The binder covers a helical surface on the phosphotransfer (Hpt) region domain protein of a Pirellulaceae signal transduction histidine kinase. Here, glutamines and charged side chains lie beside a small nonpolar patch.

Target sequence: MDESQSPSHDWRAQLSGHAGDHKETLIAISDAFLEEVPMLIERIRKAAGSGDSRTLRTAAHTLKSCFRYVASDDDINAAAEVEKKADSPDQITQQQIDHLDQLAQKWCQRVGQLKAETAQSI

Starting antibody Fv: VH: EVQLVQSGAEVKKPGSSVKVSCKASGGTLSNFIISWVRQAPGQGLEWMGGITLYAEVINYAQKFQGRVTITADESTSTAYMELSSLRSEDTAVYYCARMANNWYNYPPSWGQGTLVTVSS VL: NFMLTQPHSVSESPGKTVTISCTRSSGSIGSSYIYWYQQRPGSAPTTVIYRNDKRPSGVPDRFSGSIDSSSNSASLTISGLKTEDEADYYCQSDLKYVPVYVFGGGTKLTVL

This is the structural model for those sequences.
Amino acid sequence: MDESQSPSHDWRAQLSGHAGDHKETLIAISDAFLEEVPMLIERIRKAAGSGDSRTLRTAAHTLKSCFRYVASDDDINAAAEVEKKADSPDQITQQQIDHLDQLAQKWCQRVGQLKAETAQSI
Amino acid sequence: EVQLVQSGAEVKKPGSSVKVSCKASGGTLSNFIISWVRQAPGQGLEWMGGITLYAEVINYAQKFQGRVTITADESTSTAYMELSSLRSEDTAVYYCARMANNWYNYPPSWGQGTLVTVSS
Amino acid sequence: NFMLTQPHSVSESPGKTVTISCTRSSGSIGSSYIYWYQQRPGSAPTTVIYRNDKRPSGVPDRFSGSIDSSSNSASLTISGLKTEDEADYYCQSDLKYVPVYVFGGGTKLTVL
Repeated sequence: MDESQSPSHDWRAQLSGHAGDHKETLIAISDAFLEEVPMLIERIRKAAGSGDSRTLRTAAHTLKSCFRYVASDDDINAAAEVEKKADSPDQITQQQIDHLDQLAQKWCQRVGQLKAETAQSI
Repeated sequence: EVQLVQSGAEVKKPGSSVKVSCKASGGTLSNFIISWVRQAPGQGLEWMGGITLYAEVINYAQKFQGRVTITADESTSTAYMELSSLRSEDTAVYYCARMANNWYNYPPSWGQGTLVTVSS
Repeated sequence: NFMLTQPHSVSESPGKTVTISCTRSSGSIGSSYIYWYQQRPGSAPTTVIYRNDKRPSGVPDRFSGSIDSSSNSASLTISGLKTEDEADYYCQSDLKYVPVYVFGGGTKLTVL
């Protein structure tokens, strides 16, 4: 296939690569992702609303790390921007938090699907 | 308010295919989970599969795997369900529904239903 | 996946209270949300309860939902029963973050 234009993001290969192509490891990483990411979004939303800079920075940092398993640079950078602004939480807009929530929903659905497919092939 | 409007009733012969449409309004289709659910005469609701366009996730119930194809066209806000190799037991009302889950906090919405009759 | 089991039918007199059960076969009832749909003859289903116990706008407060972890079941309760409540009722759940759905077999409610 000719990739002379903007390449598509192969998130399945990215996640499988982190698991070393081991199915049991892929399921374990997926389980951790599905447990952590929804909780991190709620933590970010609450910490931004209350001005809790330490919690906000830590949660955004951890979310960024979770996204590195699967996501494109743009999605990773969305989490990084919230981390950078954690000491000035008034500068973090509701639109930024809603955008992270949308990204988390997308990635949780994708990771959940891949986990289900992988479990069925065992 | 989200509304789902489906294509009209169809009469089909055994062995043919049917493609039912579901047009969404009051929101952006790519952010919806659209499921297809059928109901044979006098029977209960049976989930067939669904699509989340934004996440590029499509799931099928195992019973329909290989016969059902679910697609969506974001530019027209329309989801489609195609069922192939039709049999008389496929006679049913086919619903589309905007479903929820742990992530989506809203009451599900249902289309009006599309009667598909399979007869020789 | 799991199954959701409902009684095939229930009946009760106007003004009384009825409860329709929805029992999950494997895994905890609390691991994902339960939804309840009403379907009158010839009509599409409509949502009467979402996320275990929440009512959509326009649904009377005599409809309520609950979860019981000890019996691994959900319940739809309709108080002050009216003749227009005569319908089929379905419970439904999912696989949490994966959009795969499971319906109960349905319960025909007769109001005598």

Residues are numbered sequentially along each chain, not by an antibody convention. All structures and binding effects here are computed, and it would take experiments to confirm them.

## Round 1: Heavy-chain Trp103Met

Heavy-chain Trp103, in CDR-H3, rests against target Pro38, Ala104, Gln105 and Cys108 and hydrogen-bonds to Asp101. What happens with methionine there?

Prediction: The variant scores below the starting design. No reliable pose emerges, but a flexible side chain may be a poor substitute for the rigid ring.

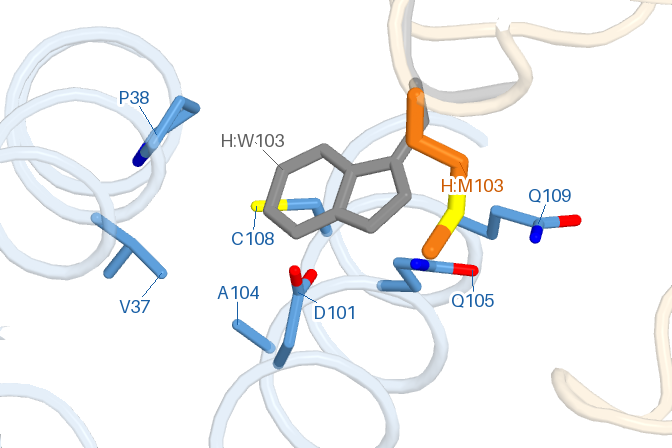
Heavy-chain Trp103Met overlaid on the earlier pose, with the old side chain gray, the new one orange, and target residues including Pro38, Asp101 and Cys108 blue. These views use one predicted model apiece and draw its polar contacts as dashes; the description keeps to bonds found in a majority of the models.

## Round 2: Light-chain Tyr97Phe

In CDR-L3, light-chain Tyr97 leans on target Pro38. What does removing its hydroxyl do?

Prediction: Predicted affinity falls relative to the start. The variant cannot be placed with confidence, so the cause is unclear.

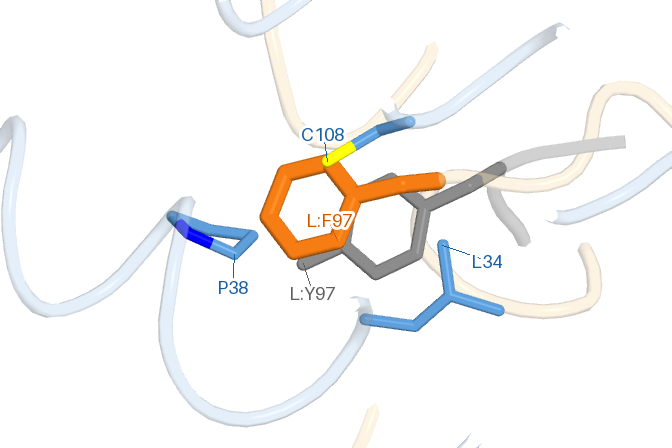
Light-chain Tyr97Phe beside target Leu34, Pro38 and Cys108.

## Round 3: Heavy-chain Ala55Gly

Heavy-chain Ala55, in CDR-H2, touches target Lys106 and Gln109, while its backbone hydrogen-bonds to Arg110. How does glycine compare?

Prediction: It scores below the start, which remains the running best. The pose is uncertain, though losing the methyl group could reduce packing and loosen the loop.

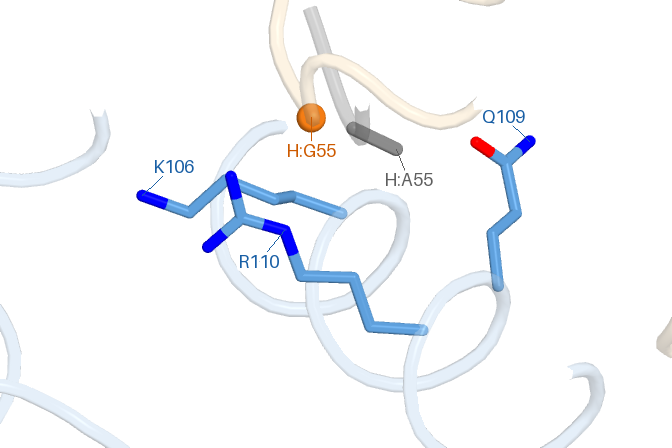
Heavy-chain Ala55Gly with target Lys106, Gln109 and Arg110.

## Round 4: Heavy-chain Thr52Ser

Also in CDR-H2, heavy-chain Thr52 sits against target Gln109 and hydrogen-bonds to it. What if it becomes serine?

Prediction: Predicted affinity rises, and this becomes the running best. Serine keeps the hydrogen bond without the packing, suggesting that the hydroxyl is the useful part.

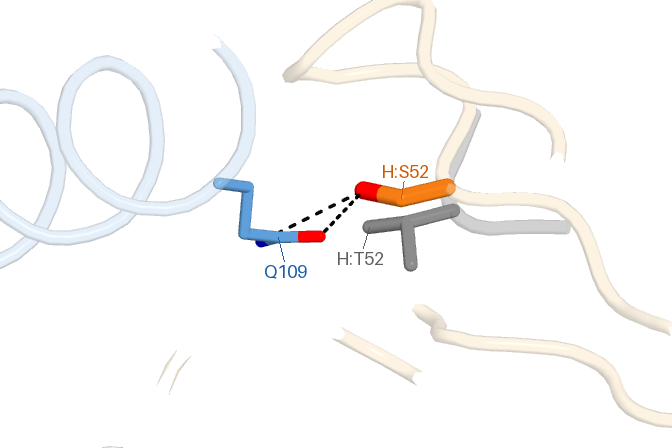
Heavy-chain Thr52Ser next to target Gln109.

## Round 5: Light-chain Ser32Gly

Light-chain Ser32, in CDR-L1, has no consistent contact with the target. Does changing it to glycine matter?

Prediction: The variant scores about level with the running best and is not kept. Glycine makes no steady contact either. Elsewhere, target Gln109 gains a hydrogen bond from heavy-chain Tyr104 and contact with light-chain Pro99, without evident benefit.

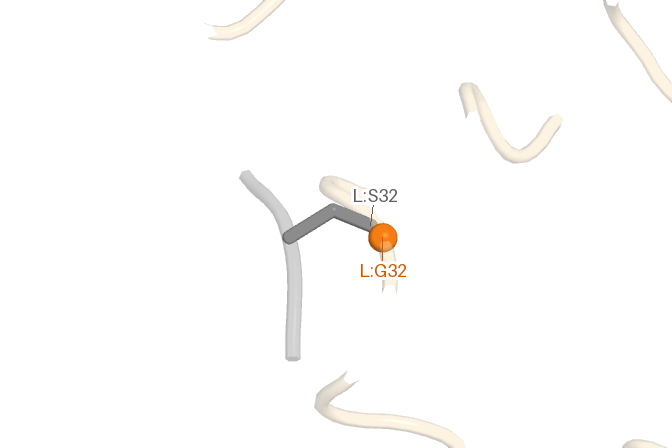
Light-chain Ser32Gly, with no target residue near enough to draw.

## Round 6: Heavy-chain Ala55Trp

Heavy-chain Ala55 still meets target Lys106, Gln109 and Arg110. What does a tryptophan do here?

Prediction: It scores far below the running best. There is no dependable pose to inspect, but the ring is probably too bulky so close to the helix.

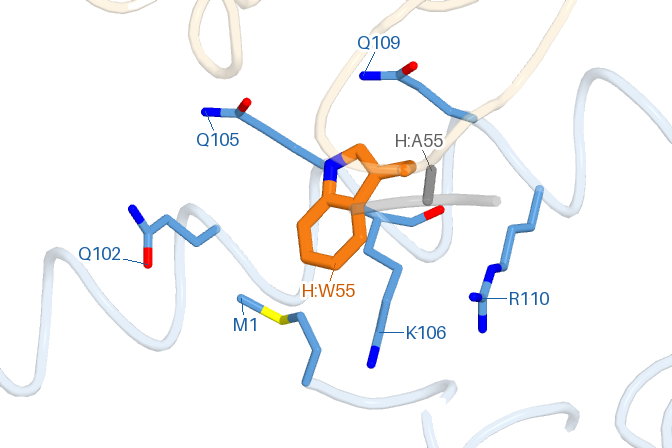
Heavy-chain Ala55Trp among target Gln102, Gln105, Lys106, Gln109 and Arg110.

## Round 7: Heavy-chain Tyr54Asn

Heavy-chain Tyr54, in CDR-H2, lies against target Gln102 and Lys106. What follows from trading its ring for a small amide?

Prediction: The change scores above the running best and is carried forward. Asn54 still touches target Lys106 and hydrogen-bonds to Gln105 and the Gln102 backbone. Heavy-chain Asn31 and Asn59 gain hydrogen bonds to target Gln102 and Gln113, respectively. Meanwhile, heavy-chain Val57 leaves target Gln109 and Arg110, and heavy-chain Ile58 loses its backbone bond to Gln113. An amide both donates and accepts hydrogen bonds, which likely suits this glutamine-rich surface.

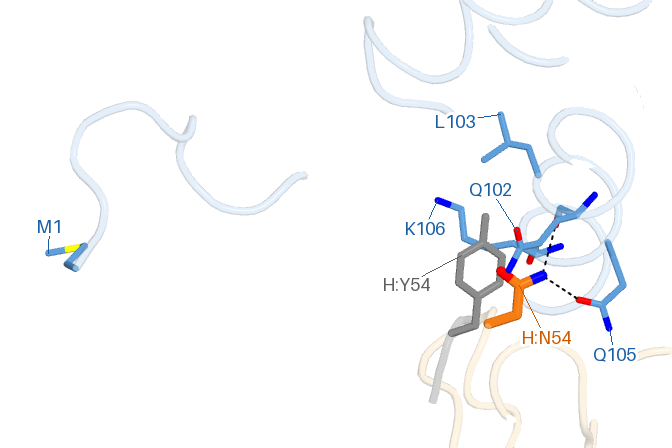
Heavy-chain Tyr54Asn near target Gln102, Gln105 and Lys106.

## Round 8: Heavy-chain Trp103Arg

Heavy-chain Trp103 now contacts target Pro38, Ile41, Ala104, Gln105 and Cys108, along with its hydrogen-bond partner Asp101. How does a positively charged arginine fare?

Prediction: Predicted affinity falls sharply, and the binding geometry is unresolved. Burying charge against the nonpolar patch may cost more than any pairing with target Asp101 repays.

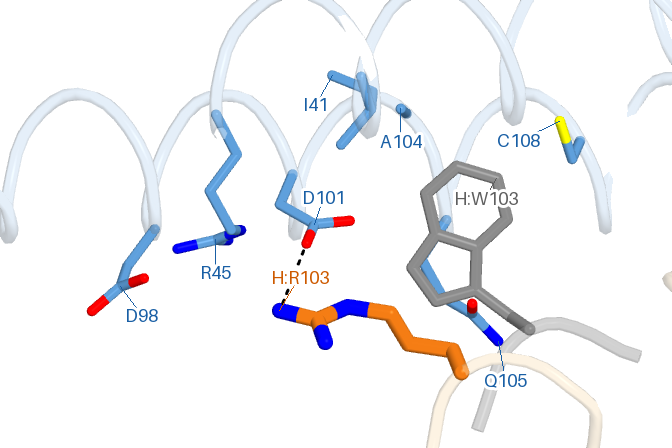
Heavy-chain Trp103Arg with target Ile41, Arg45, Asp101 and Cys108.

## Round 9: Heavy-chain Trp103Val

What if the same tryptophan, spanning target Pro38 and Cys108, gives way to a small, branched valine?

Prediction: Predicted affinity is about unchanged, so tryptophan stays. Valine contacts target Gln105 and Gln109, heavy-chain Tyr104 gains packing against Gln109, and heavy-chain Asn54 loses its bond to Gln105. Repacking may offset the missing ring, although the contacts do not explain why methionine fares differently in the starting design.

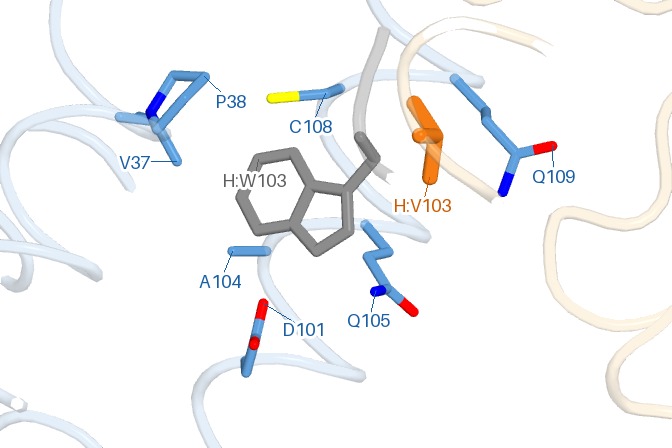
Heavy-chain Trp103Val with target Pro38, Gln105, Cys108 and Gln109.

## Round 10: Heavy-chain Trp103Asp

Heavy-chain Trp103 covers the nonpolar patch and donates a hydrogen bond to target Asp101. What about aspartate in its place?

Prediction: This variant scores far below the running best. Aspartate finds no lasting contact, and the binder shifts. Heavy-chain Asn31 and Asn54 lose their hydrogen bonds, while heavy-chain Val57 regains packing and light-chain Tyr97 bonds to target Asp101. Repulsion from Asp101 and the cost of burying charge are plausible causes.

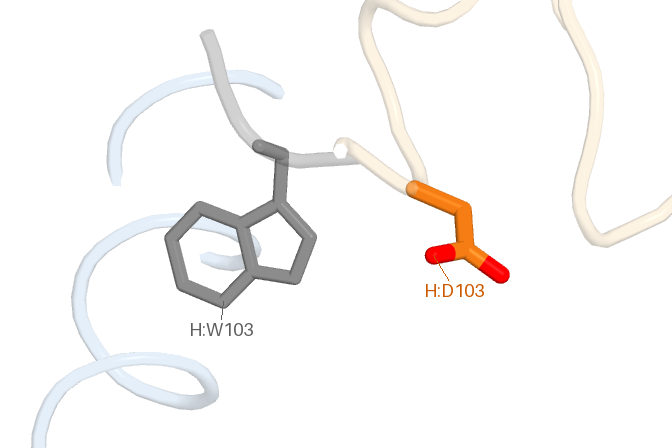
Heavy-chain Trp103Asp, with the earlier binder overlaid on the new pose and no target residue near enough to draw.

## Round 11: Heavy-chain Ala55Ser

The methyl of heavy-chain Ala55 sits by target Lys106 and Gln109. What does adding a hydroxyl do?

Prediction: The two designs score about the same, and alanine stays. Serine preserves the contacts and adds a hydrogen bond to target Gln109, while heavy-chain Val57 reaches target Arg110. The new bond may only repay the cost of taking the hydroxyl out of water.

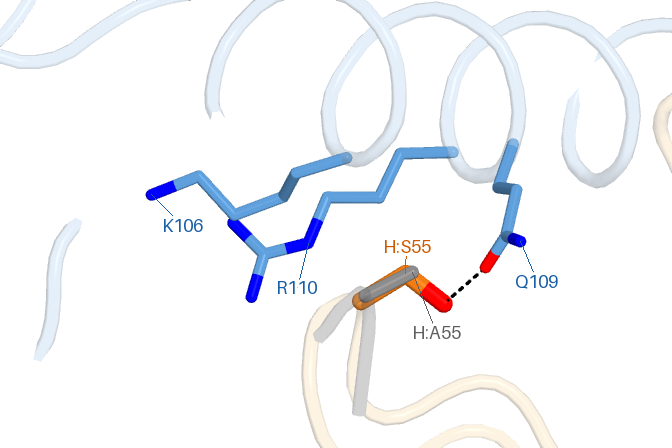
Heavy-chain Ala55Ser beside target Lys106, Gln109 and Arg110.

## Round 12: Light-chain Tyr97Phe

In the running best, light-chain Tyr97 now rests on target Leu34 and Cys108. How does phenylalanine fare in this setting?

Prediction: Predicted affinity holds roughly steady, and tyrosine is retained. Phenylalanine keeps those contacts and adds target Pro38. The contrast with round 2 suggests that the hydroxyl's value depends on the surrounding interface.

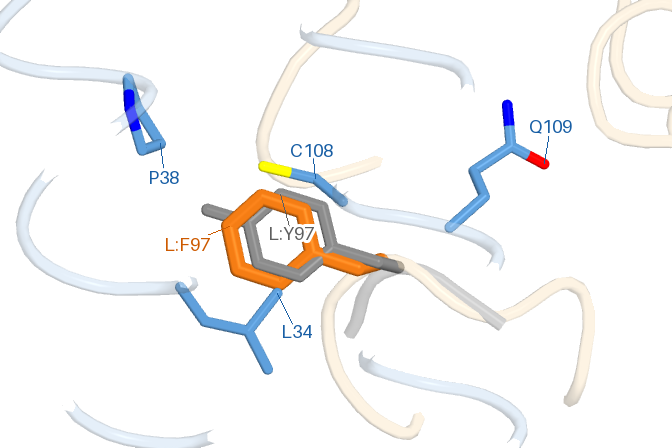
Light-chain Tyr97Phe with target Leu34, Pro38, Cys108 and Gln109.

## Round 13: Light-chain Tyr97Met

What if methionine replaces light-chain Tyr97 against target Leu34 and Cys108?

Prediction: Predicted affinity falls steeply. Methionine touches target Leu34, Pro38 and Cys108, just as phenylalanine does, and heavy-chain Val57 gains contact with target Arg110. These contacts do not explain the drop; a flat, rigid ring may be what matters.

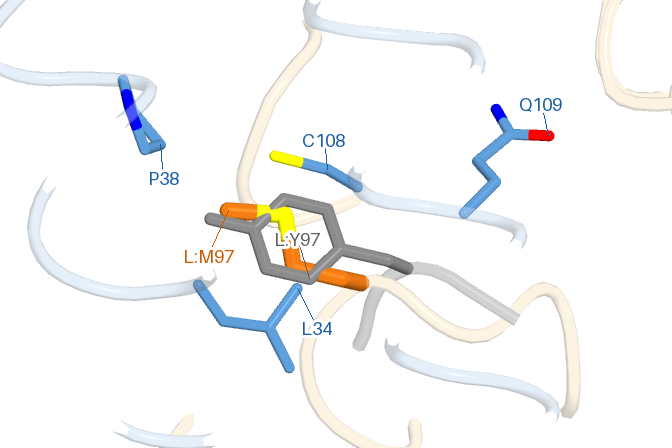
Light-chain Tyr97Met near target Leu34, Pro38, Cys108 and Gln109.

## Round 14: Light-chain Val98Tyr

Light-chain Val98, in CDR-L3, lies over target Gly112 and Gln113. How does the larger tyrosine compare?

Prediction: It scores below the running best. Tyrosine keeps those contacts and extends to target Ala116, and heavy-chain Val57 meets target Arg110, but heavy-chain Asn54 loses its bond to target Gln105. The extra bulk may disturb how the binder sits.

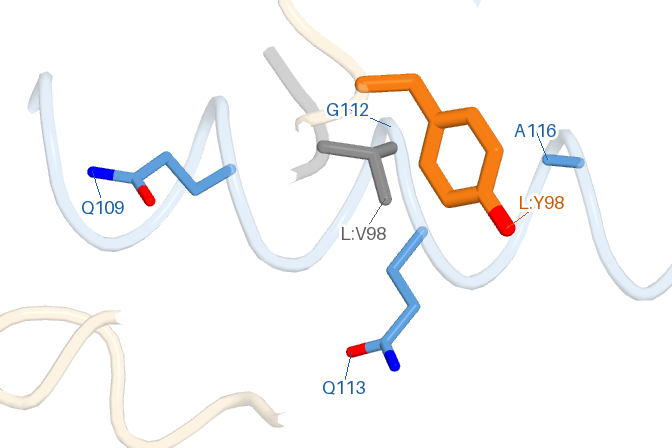
Light-chain Val98Tyr with target Gln109, Gly112, Gln113 and Ala116.

## Round 15: Heavy-chain Asn101Gln

Heavy-chain Asn101, in CDR-H3, only grazes target Gln105 and Gln109. What happens when its side chain grows by one carbon?

Prediction: Predicted affinity rises, and the change is kept. Gln101 hydrogen-bonds to target Gln109, probably because its amide can now reach. Heavy-chain Asn54 exchanges its bond to target Gln105 for another to Gln102, and light-chain Tyr97 bonds to the backbone of target Leu34.

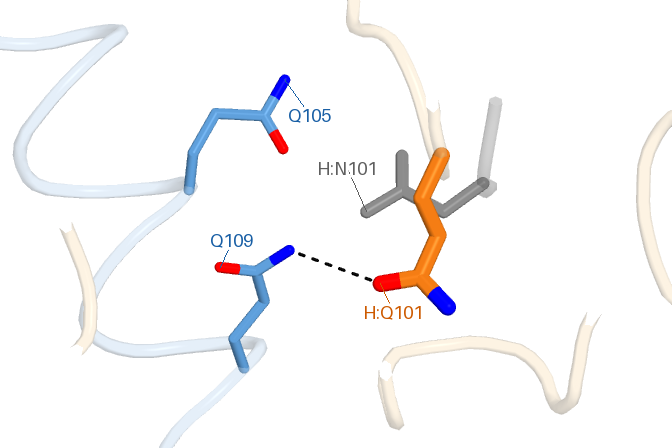
Heavy-chain Asn101Gln beside target Gln105 and Gln109.

## What this target wants

The best design overall carries heavy-chain Thr52Ser, Tyr54Asn and Asn101Gln. It scores far above the start, with moderate confidence in its modelled interface.

Final sequence: VH: EVQLVQSGAEVKKPGSSVKVSCKASGGTLSNFIISWVRQAPGQGLEWMGGISLNAEVINYAQKFQGRVTITADESTSTAYMELSSLRSEDTAVYYCARMAQNWYNYPPSWGQGTLVTVSS VL: NFMLTQPHSVSESPGKTVTISCTRSSGSIGSSYIYWYQQRPGSAPTTVIYRNDKRPSGVPDRFSGSIDSSSNSASLTISGLKTEDEADYYCQSDLKYVPVYVFGGGTKLTVL

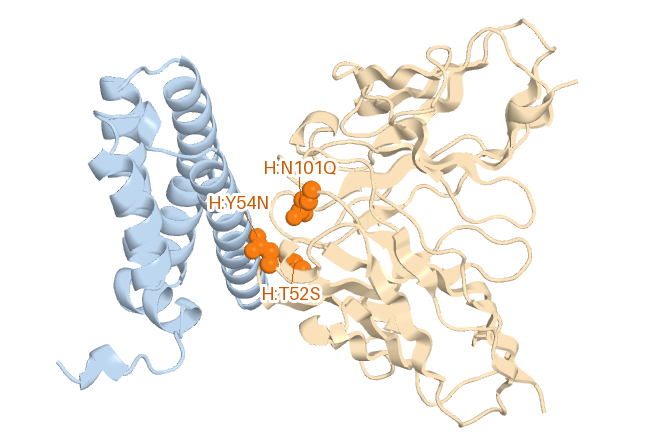
The whole final complex, with the target pale blue, the binder pale orange and the side chains that differ from the start as orange spheres.

Along the target's polar stretch, the predictions favor hydroxyls and amides of suitable reach. Heavy-chain Ser52 and Gln101 engage target Gln109, heavy-chain Asn31 and Asn54 engage target Gln102, and heavy-chain Asn59 engages target Gln113. Heavy-chain Glu56, never varied, forms a salt bridge with target Arg110. Heavy-chain position 55 does best with a small side chain, alanine or serine.

Over the nonpolar patch around target Leu34, Pro38 and Cys108, they favor an aromatic ring at light-chain 97 and tryptophan at heavy-chain 103, where valine scores similarly.

They disfavor either charge at heavy-chain 103, methionine in place of either ring, glycine or tryptophan at heavy-chain 55, and tyrosine in place of light-chain Val98 over target Gly112. Added contacts alone do not reliably raise predicted affinity.